Mutating a minibinder against the competence protein ComK

The target was competence protein ComK from Traorella, possibly a single domain of it: MSMTHIFMIMGNENGCEIIYTQNHEVKIMKSKCRVNKMVYQMAHAYYRPVLPTLKLIKKIHGYSQKVPVLIEYDRLLLFPTISMKDPSCCWINYYCVADIKGNKEKTTIFFGEYSIVQKKYTQCWSCVLPIDKRVIRKQLQRCHEIHSQFRKDRIIELVEKEIHSKINV

The starting binder was a 78-residue miniprotein: MRRVPVEFDFEGMSRERIQRQLTTFAQLLGRDDLQFEFLDPRSGRAYRYDPRTGEARLLSPGSEEELPGVVNVLVPDD

In silico complex, binder last:
């Protein structure tokens, strides 16, 4: 019963690499797809008819640059580390960030899986990015705001609309 | 079914390895209802793969012309 989690999607000159866990082991899946296209294709595959992710997040939260993309509540909320148009951008899964440490020039991001039993992260892997820690902290804050707002809306709207309003439409 | 094109790097891979990667991709998305259309780089033939059954079936001749360099992720309609 191992769960799989995406830690991050790292862009490079040859496309992107998805860094993930499977059976508590960290693995890499490579794609020739540019990293921003991969994120949006994954979002479209998950949310096509129900949740227009990027437009909604911009409208609700007023973000204009480096906008996080919510793909699956409680599992996959990706934020970009630099411009989304940069092919070397890394997209980090908010739900798998256990801790960050760093300074103005670099940030170590500690990834883990959240244990419901222990109510804490079990750290599995870390990486160092040449990104100001304040940038990463700001993006984590944005993701927290998105998570909190979506939780409220989802509980009220999906319970009522998925059960009742689809029947009435 | 919706077709969502995604590019993967399958060069040098066996069809069985490709199918394992696609199964993992579906798991990463948290979806157990996805299917895939892909071009097997070794045979040059196109397949439709269903991770739930583990089976890949050959697509009709000529289907390869619609798959160069991409995997179509087949997402069920609502």
């Amino acid at each position: 019963m191992s769960m799989t989690h995406i830690f991050m999607i790292m862009g490079n000159e040859n496309g992107c690499e998805i860094i993930y866990t499977q059976n508590h082991e960290v693995k890499i899946m490579k794609s020739k797809c540019r990293v921003n296209k991969m994120v949006y294709q994954m979002a479209h595959a998950y949310y096509r008819p129900v949740l227009p992710t990027l437009k909604l997040i911009k409208k609700i939260h007023g973000y204009s640059q480096k906008v996080p993309v919510l793909i699956e509540y409680d599992r996959l909320l990706l934020f970009p580390t630099i411009s989304m148009k940069d092919p070397s951008c890394c997209w980090i899964n908010y739900y798998c960030v256990a801790d960050i440490k760093g300074n103005k020039e670099k940030t170590t991001i500690f990834f883990g899986e959240y244990s419901i039993v222990q109510k804490k992260y079990t750290q599995c892997w870390s990486c160092v990015l040449p990104i100001d820690k304040r940038v990463i902290r700001k993006q984590l804050q944005r993701c927290h705001e998105i998570h909190s707002q979506f939780r409220k809306d989802r509980i009220i709207e999906l319970v009522e609309k998925e059960i009742h309003s689809k029947i009435n439409v | 079914m919706r077709r969502v094109p995604v590019e993967f790097d399958f060069e040098g891979m066996s069809r069985e390895r490709i199918q394992r990667q696609l199964t993992t991709f579906a798991q990463l998305l948290g979806r157990d209802d996805l299917q895939f259309e892909f071009l097997d780089p070794r045979s040059g033939r196109a397949y439709r793969y269903d991770p739930r059954t583990g089976e890949a079936r050959l697509l009709s001749p000529g289907s390869e012309e619609e798959l160069p360099g991409v995997v179509n992720v087949l997402v069920p309609d609502d």

The site on ComK spanned a helix bearing Lys37, Met38, Gln41, Met42, His44, Ala45 and Tyr46, strand residues including Ile6, Tyr20, Gln22, Met29, Ser31 and Arg75, and nearby loops. The binder met it mainly with its first strand and first helix. All structures here were modeled, so every effect on binding is a prediction and none is a measurement. Each mutant was built on the current lead, initially the starting binder, and compared with it.

Under R2Y+F8A+L28Y, the interface was predicted to become much weaker. In the starting binder, Arg2 hydrogen-bonded to the backbone of the target's His44, Phe8 lay against its Met29, and Leu28 nestled against its Ile6 and Tyr20. The mutant could not be placed reliably on ComK. Alanine may have left a gap, or tyrosine may have crowded the leucine's spot, but the effects could not be separated.

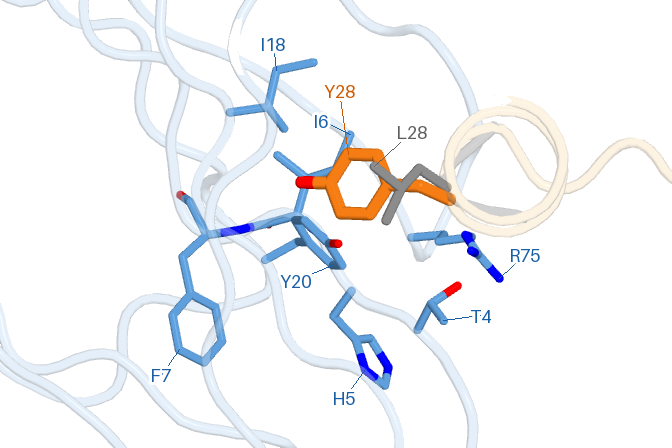
L28Y overlaid on the earlier pose near ComK's Ile6, Tyr20 and Arg75, with the old side chain gray, the new one orange and target residues blue. These views use one predicted model apiece and draw its polar contacts as dashes; the description keeps to bonds found in a majority of the models.

Computationally, the binder carrying F25M bound very unfavorably compared with the current lead. Phe25, on the binder's first helix, had rested against the target's Met29, Met38 and Met42, and without it no dependable pose emerged. Methionine is also hydrophobic, so the result suggested that this flexible, sulfur-rich patch preferred the broad, rigid face of a ring.

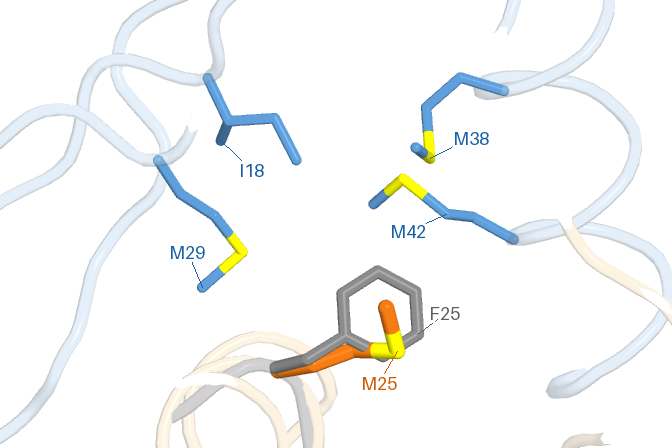
F25M overlaid on the earlier pose, with ComK's Ile18, Met29, Met38 and Met42.

Versus the current lead, the T24S mutant was predicted to be the weaker binder. The binder's Thr24 had touched ComK's Tyr20 and Met29 while hydrogen-bonding to its Gln22. Serine keeps the hydroxyl but lacks the methyl group, so lost packing was a plausible cause, though the mutant's pose was too uncertain to confirm it.

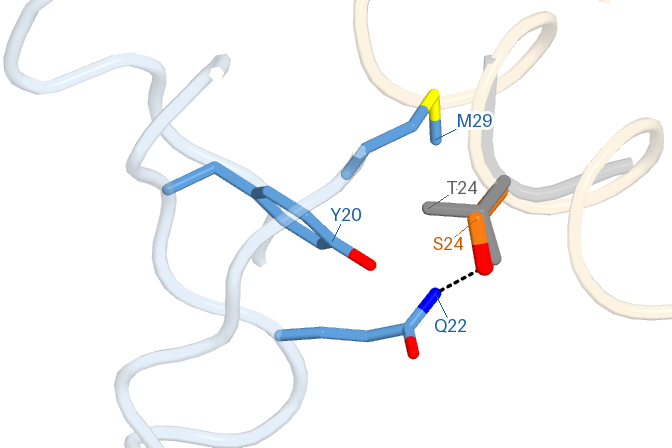
T24S beside ComK's Tyr20, Gln22 and Met29.

The sequence containing R2S+E7V+F25M was modeled as binding the target far more loosely. It replaced the binder's Arg2, Phe25 and Glu7, a strand residue that lay against the target's Cys33 and hydrogen-bonded through its backbone to Ser31. No trustworthy pose resulted. F25M had been very costly alone, so this said little about the other two mutations.

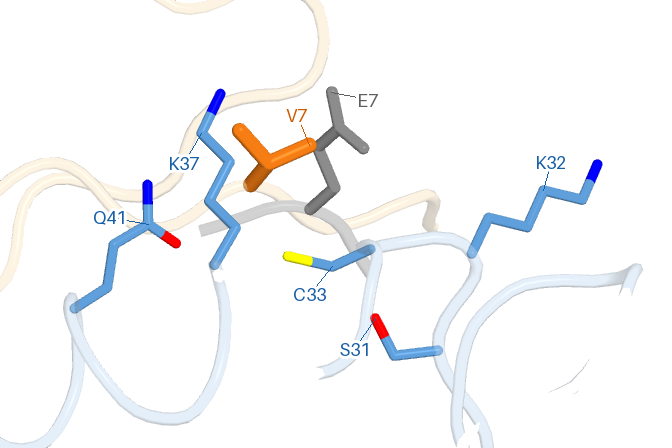
E7V with ComK's Ser31, Lys32, Cys33, Lys37 and Gln41.

With V4L+E7V, the predicted interface became stronger, and this mutant became the current lead. The binder's Val4 had leaned on ComK's Gln41, whereas the longer Leu4 reached His44 and Ala45. Val7 kept the bond to Ser31 and the contact with Cys33, and added packing and a backbone-to-backbone hydrogen bond with the target's Lys32. Between them, the binder's Pro5 gained a backbone hydrogen bond to Gln41, and its Val6 settled against Cys33 and Gln41. The whole strand appeared better seated, although neither mutation could yet take the credit.

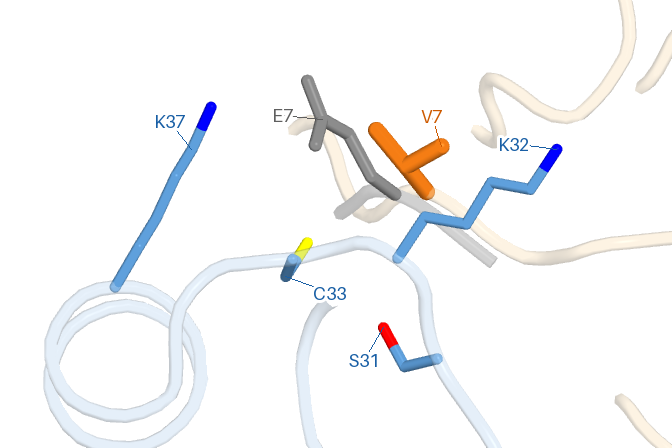
E7V next to ComK's Ser31, Lys32, Cys33 and Lys37.

In the calculations, the binder carrying T24F+Q27I compared very poorly with the current lead. Thr24 had fitted against the target's Tyr20 and Met29. The binder's Gln27 had hydrogen-bonded to ComK's Gln22 and made backbone hydrogen bonds with its Thr4 and Arg75. The mutant had no convincing placement. Phenylalanine may have been too bulky for the threonine's space, and an isoleucine side chain cannot hydrogen-bond.

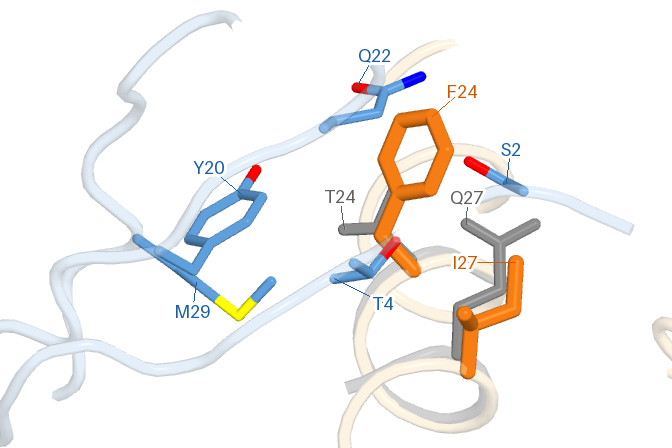
T24F and Q27I with ComK's Thr4, Tyr20, Gln22 and Met29.

Against the current lead, R2E+L4R+F25I was expected to be a much weaker binder. It reversed the charge at binder position 2, put a charge where Leu4 met the target's His44 and Ala45, and took the Phe25 ring away from Met29 and Met38. Its binding mode was unresolved. Losing the ring fitted the F25M result, but any of the three could have contributed.

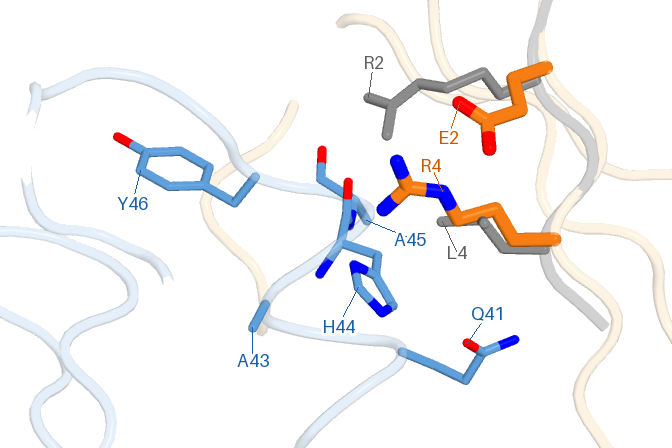
R2E and L4R overlaid on the earlier pose, near ComK's Gln41, His44, Ala45 and Tyr46.

The sequence containing V7E was predicted to bind the target more tightly, and it took over as the current lead. The restored Glu7 kept valine's contacts, added a backbone hydrogen bond with ComK's Cys33 and formed a salt bridge with its Lys37. The binder's Asp9 also gained a salt bridge, to the target's Lys32. Acidic side chains seemed well suited to this lysine-rich edge. Since only V4L now differed from the start, the earlier gain could be traced to the leucine.

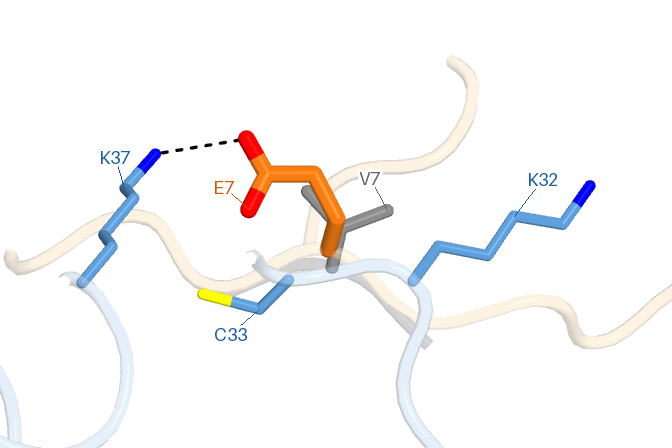
V7E beside ComK's Lys32, Cys33 and Lys37.

Under L4V+A56V, the computed interface became much weaker. The binder's Val4 still touched ComK's His44 and Ala45, and now Gln41 too. Further along the strand, however, Val6 lost the target's Cys33, and Glu7 lost its packing and backbone bond with Lys32. Binder position 56 made no lasting target contact as either residue. This supported the idea that leucine helped seat the strand, though A56V may have acted through the fold.

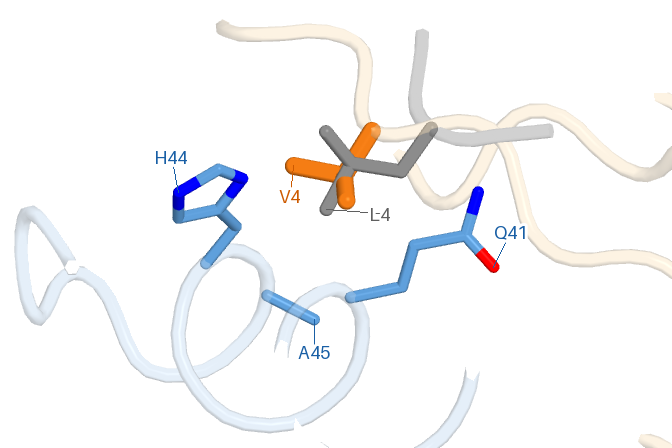
L4V with ComK's Gln41, His44 and Ala45.

Computationally, the binder carrying R2Y bound comparably to the current lead, which stayed in place. Tyrosine kept the hydrogen bond to the backbone of ComK's His44 and lay against its Arg48 instead of Tyr47. Elsewhere, the binder's Leu28 lost touch with the target's Ile18, and Leu29 lost a backbone bond to Tyr46. Position 2 apparently did not need a positive charge, which pointed to F8A, L28Y or both as the trouble in the first mutant.

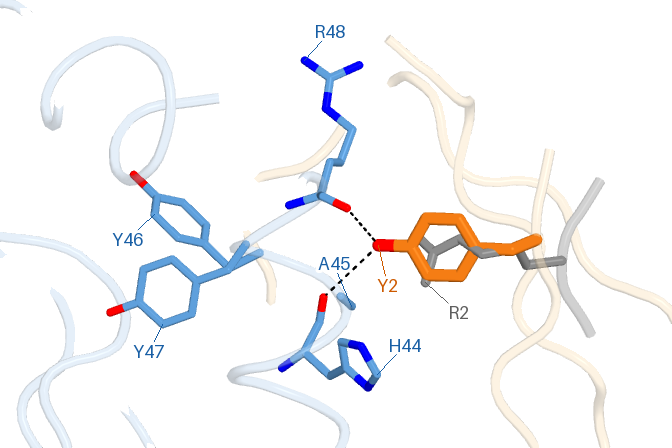
R2Y near ComK's His44, Tyr47 and Arg48.

Versus the current lead, the Q19E+V73I+D78E mutant was predicted to be the stronger binder, and all three mutations were carried forward. Binder positions 19 and 73 had no persistent contact with ComK before or after. Asp78 had rested on the target's Tyr47, which Glu78 only grazed, and the binder's Val6 lost contact with Met38. The contacts did not explain this gain.

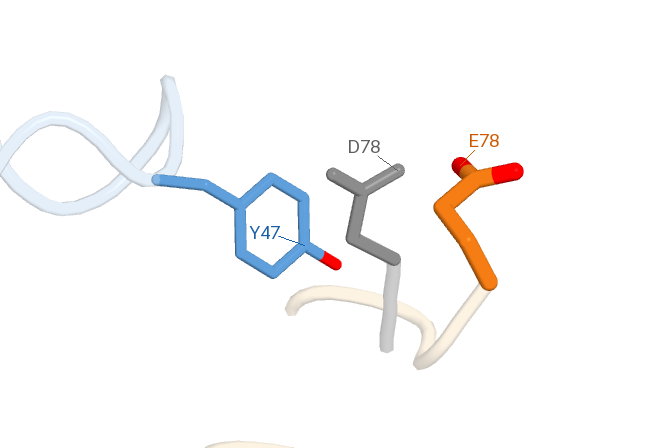
D78E beside ComK's Tyr47.

The sequence containing V6F+E78D bound far more loosely in the models. The binder's Val6 had sat against ComK's Cys33 and Gln41, while Phe6 kept Gln41 and traded Cys33 for Met38 and Met42. Asp78 formed a salt bridge with the target's Arg48, where Glu78 had merely brushed Tyr47. New contacts therefore did not guarantee improvement. The ring may have been too large beneath the strand, but the mutant also undid part of the preceding change.

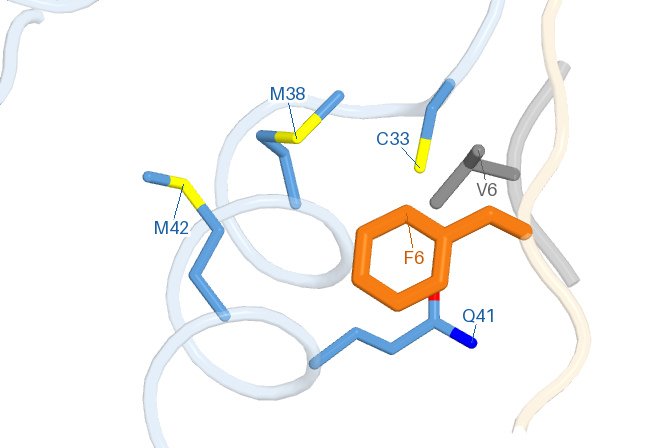
V6F among ComK's Cys33, Met38, Gln41 and Met42.

With E7D+F8W, the interface was predicted to weaken sharply. The binder's Asp7 lost the salt bridge to ComK's Lys37 and the packing on Lys32 and Cys33, and its backbone bond shifted from Lys32 to Cys33. Trp8 kept phenylalanine's contacts with the target's Met29 and Ser31 and added a hydrogen bond to the Lys30 backbone. Aspartate has glutamate's charge but is one carbon shorter, so it probably lacked the reach, although the bulkier tryptophan may have shared the blame.

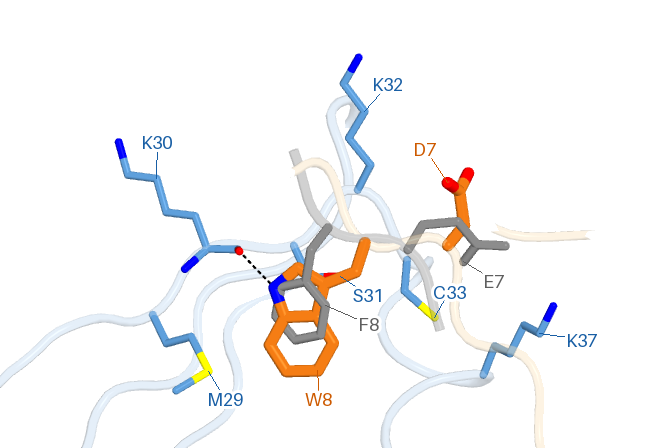
E7D and F8W with ComK's Met29, Lys30, Ser31, Lys32, Cys33 and Lys37.

As modeled, the binder carrying E7D+Q27R bound much less favorably than the current lead. Asp7 held its backbone bonds to ComK's Ser31 and Lys32 but again lost the packing and the Lys37 salt bridge. The binder's Asp9 lost its salt bridge as well. Arg27 retained the backbone bond to the target's Arg75 but gave up glutamine's bonds to Thr4 and Gln22. Polar contacts thus suffered in both strand and helix, and new contacts with the target's Met38 and Lys30 apparently did not compensate.

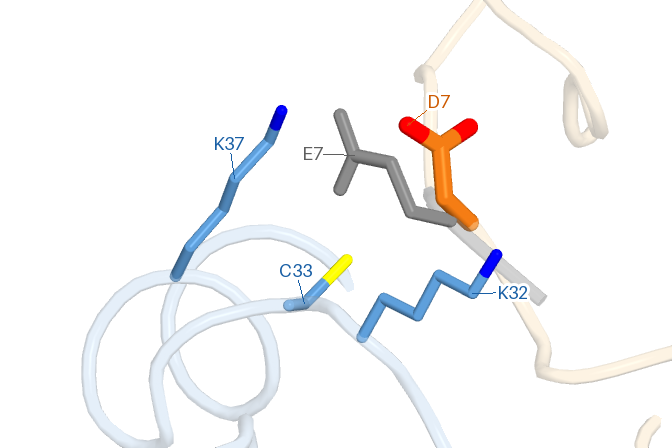
E7D near ComK's Lys32, Cys33 and Lys37.

Relative to the current lead, L4Q+D9G+Q27N was expected to be by far the weaker binder. It put a polar group where Leu4 met ComK's His44 and Ala45, removed the Asp9 side chain that paired with the target's Lys32, and shortened Gln27, the partner of its Gln22. Each was a plausible loss, and without a reliable pose they could not be told apart.

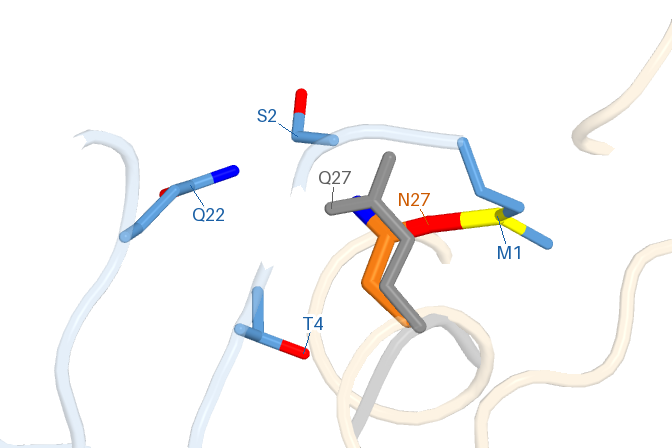
Q27N with ComK's Met1, Ser2, Thr4 and Gln22.

The sequence containing V6A was computed to bind the target much more loosely. Alanine still touched ComK's Gln41 but no longer reached Cys33. The binder's Leu4 also lost the target's Ala45, Phe8 lost Ser31, and Asp9 lost its salt bridge to Lys32, despite some new contacts around the binder's helix. Together with V6F, this suggested that a medium-sized side chain here kept the strand in position.

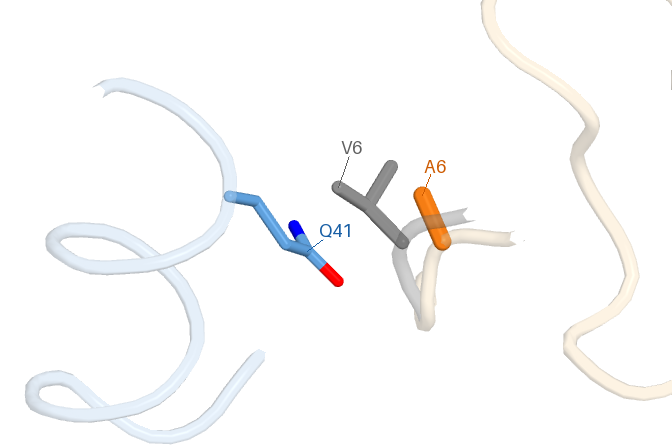
V6A beside ComK's Gln41, with the old binder overlaid on the new pose.

Under L28E+G30W, the predicted interface became far weaker. The binder's Leu28 had lain against ComK's Ile6, Tyr20 and Met29, and the loop residue Gly30 had skimmed its Tyr46, Glu72 and Arg75. The mutant found no clear pose. A charge in a hydrophobic patch is usually costly, and tryptophan may not have fitted where glycine did.

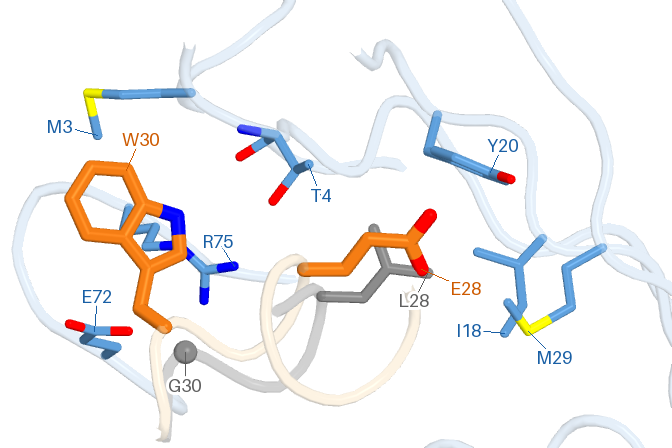
L28E and G30W overlaid on the earlier pose, near ComK's Tyr20, Met29, Glu72 and Arg75.

Computationally, the binder carrying L4I+F8M+R31E fell well short of the current lead. It changed the branching of Leu4, removed the Phe8 ring from the target's Met29 and Ser31, and reversed the charge of Arg31, which had lain on ComK's Tyr46 and hydrogen-bonded to the Ala45 backbone. Glutamate cannot donate that bond, but the pose was too doubtful to single out a cause.

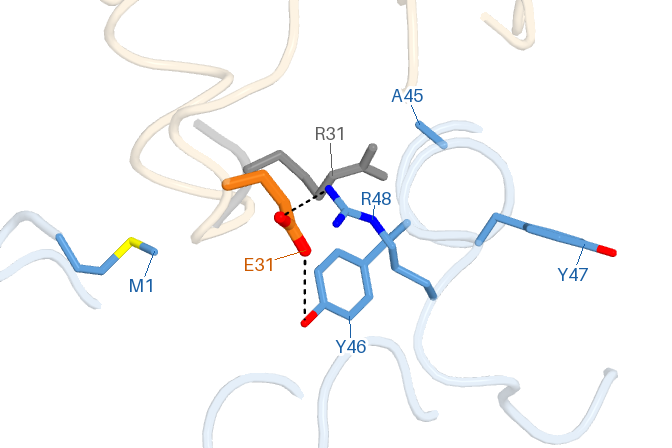
R31E near ComK's Ala45, Tyr46, Tyr47 and Arg48.

The best design overall carried V4L+Q19E+V73I+D78E. It had a confidently modeled interface and was predicted to bind much better than the starting binder: MRRLPVEFDFEGMSRERIERQLTTFAQLLGRDDLQFEFLDPRSGRAYRYDPRTGEARLLSPGSEEELPGVVNILVPDE

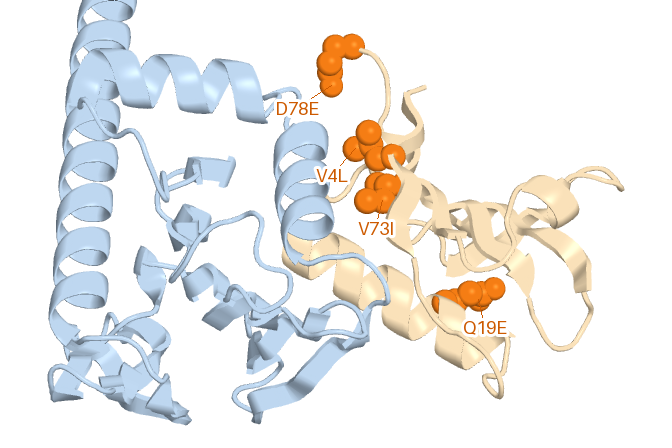
The final complex, with ComK pale blue, the binder pale orange and the side chains that differ from the start as orange spheres.

The predictions favored a binder whose first strand lay closely along ComK. That meant leucine at position 4 against the target's His44 and Ala45, valine at 6 against Cys33 and Gln41, and glutamate at 7 to reach Lys37, with Asp9 paired to Lys32. Position 2 accepted arginine or tyrosine. On the binder's helix, they favored an aromatic ring at 25 against the target's methionines and threonine at 24 against Tyr20 and Met29.

The models also supported keeping hydrophobic Phe8 and Leu28 and hydrogen-bonding Gln27 and Arg31, though these were only changed alongside other residues. Glu19, Ile73 and Glu78 helped as a group, for unclear reasons. The clearest things to avoid were shrinking Val6 or Thr24 and giving up the Phe25 ring. With less certainty, the predictions also argued against aspartate at 7, extra bulk at 6 or 24, and polar or charged side chains at 4 or 28.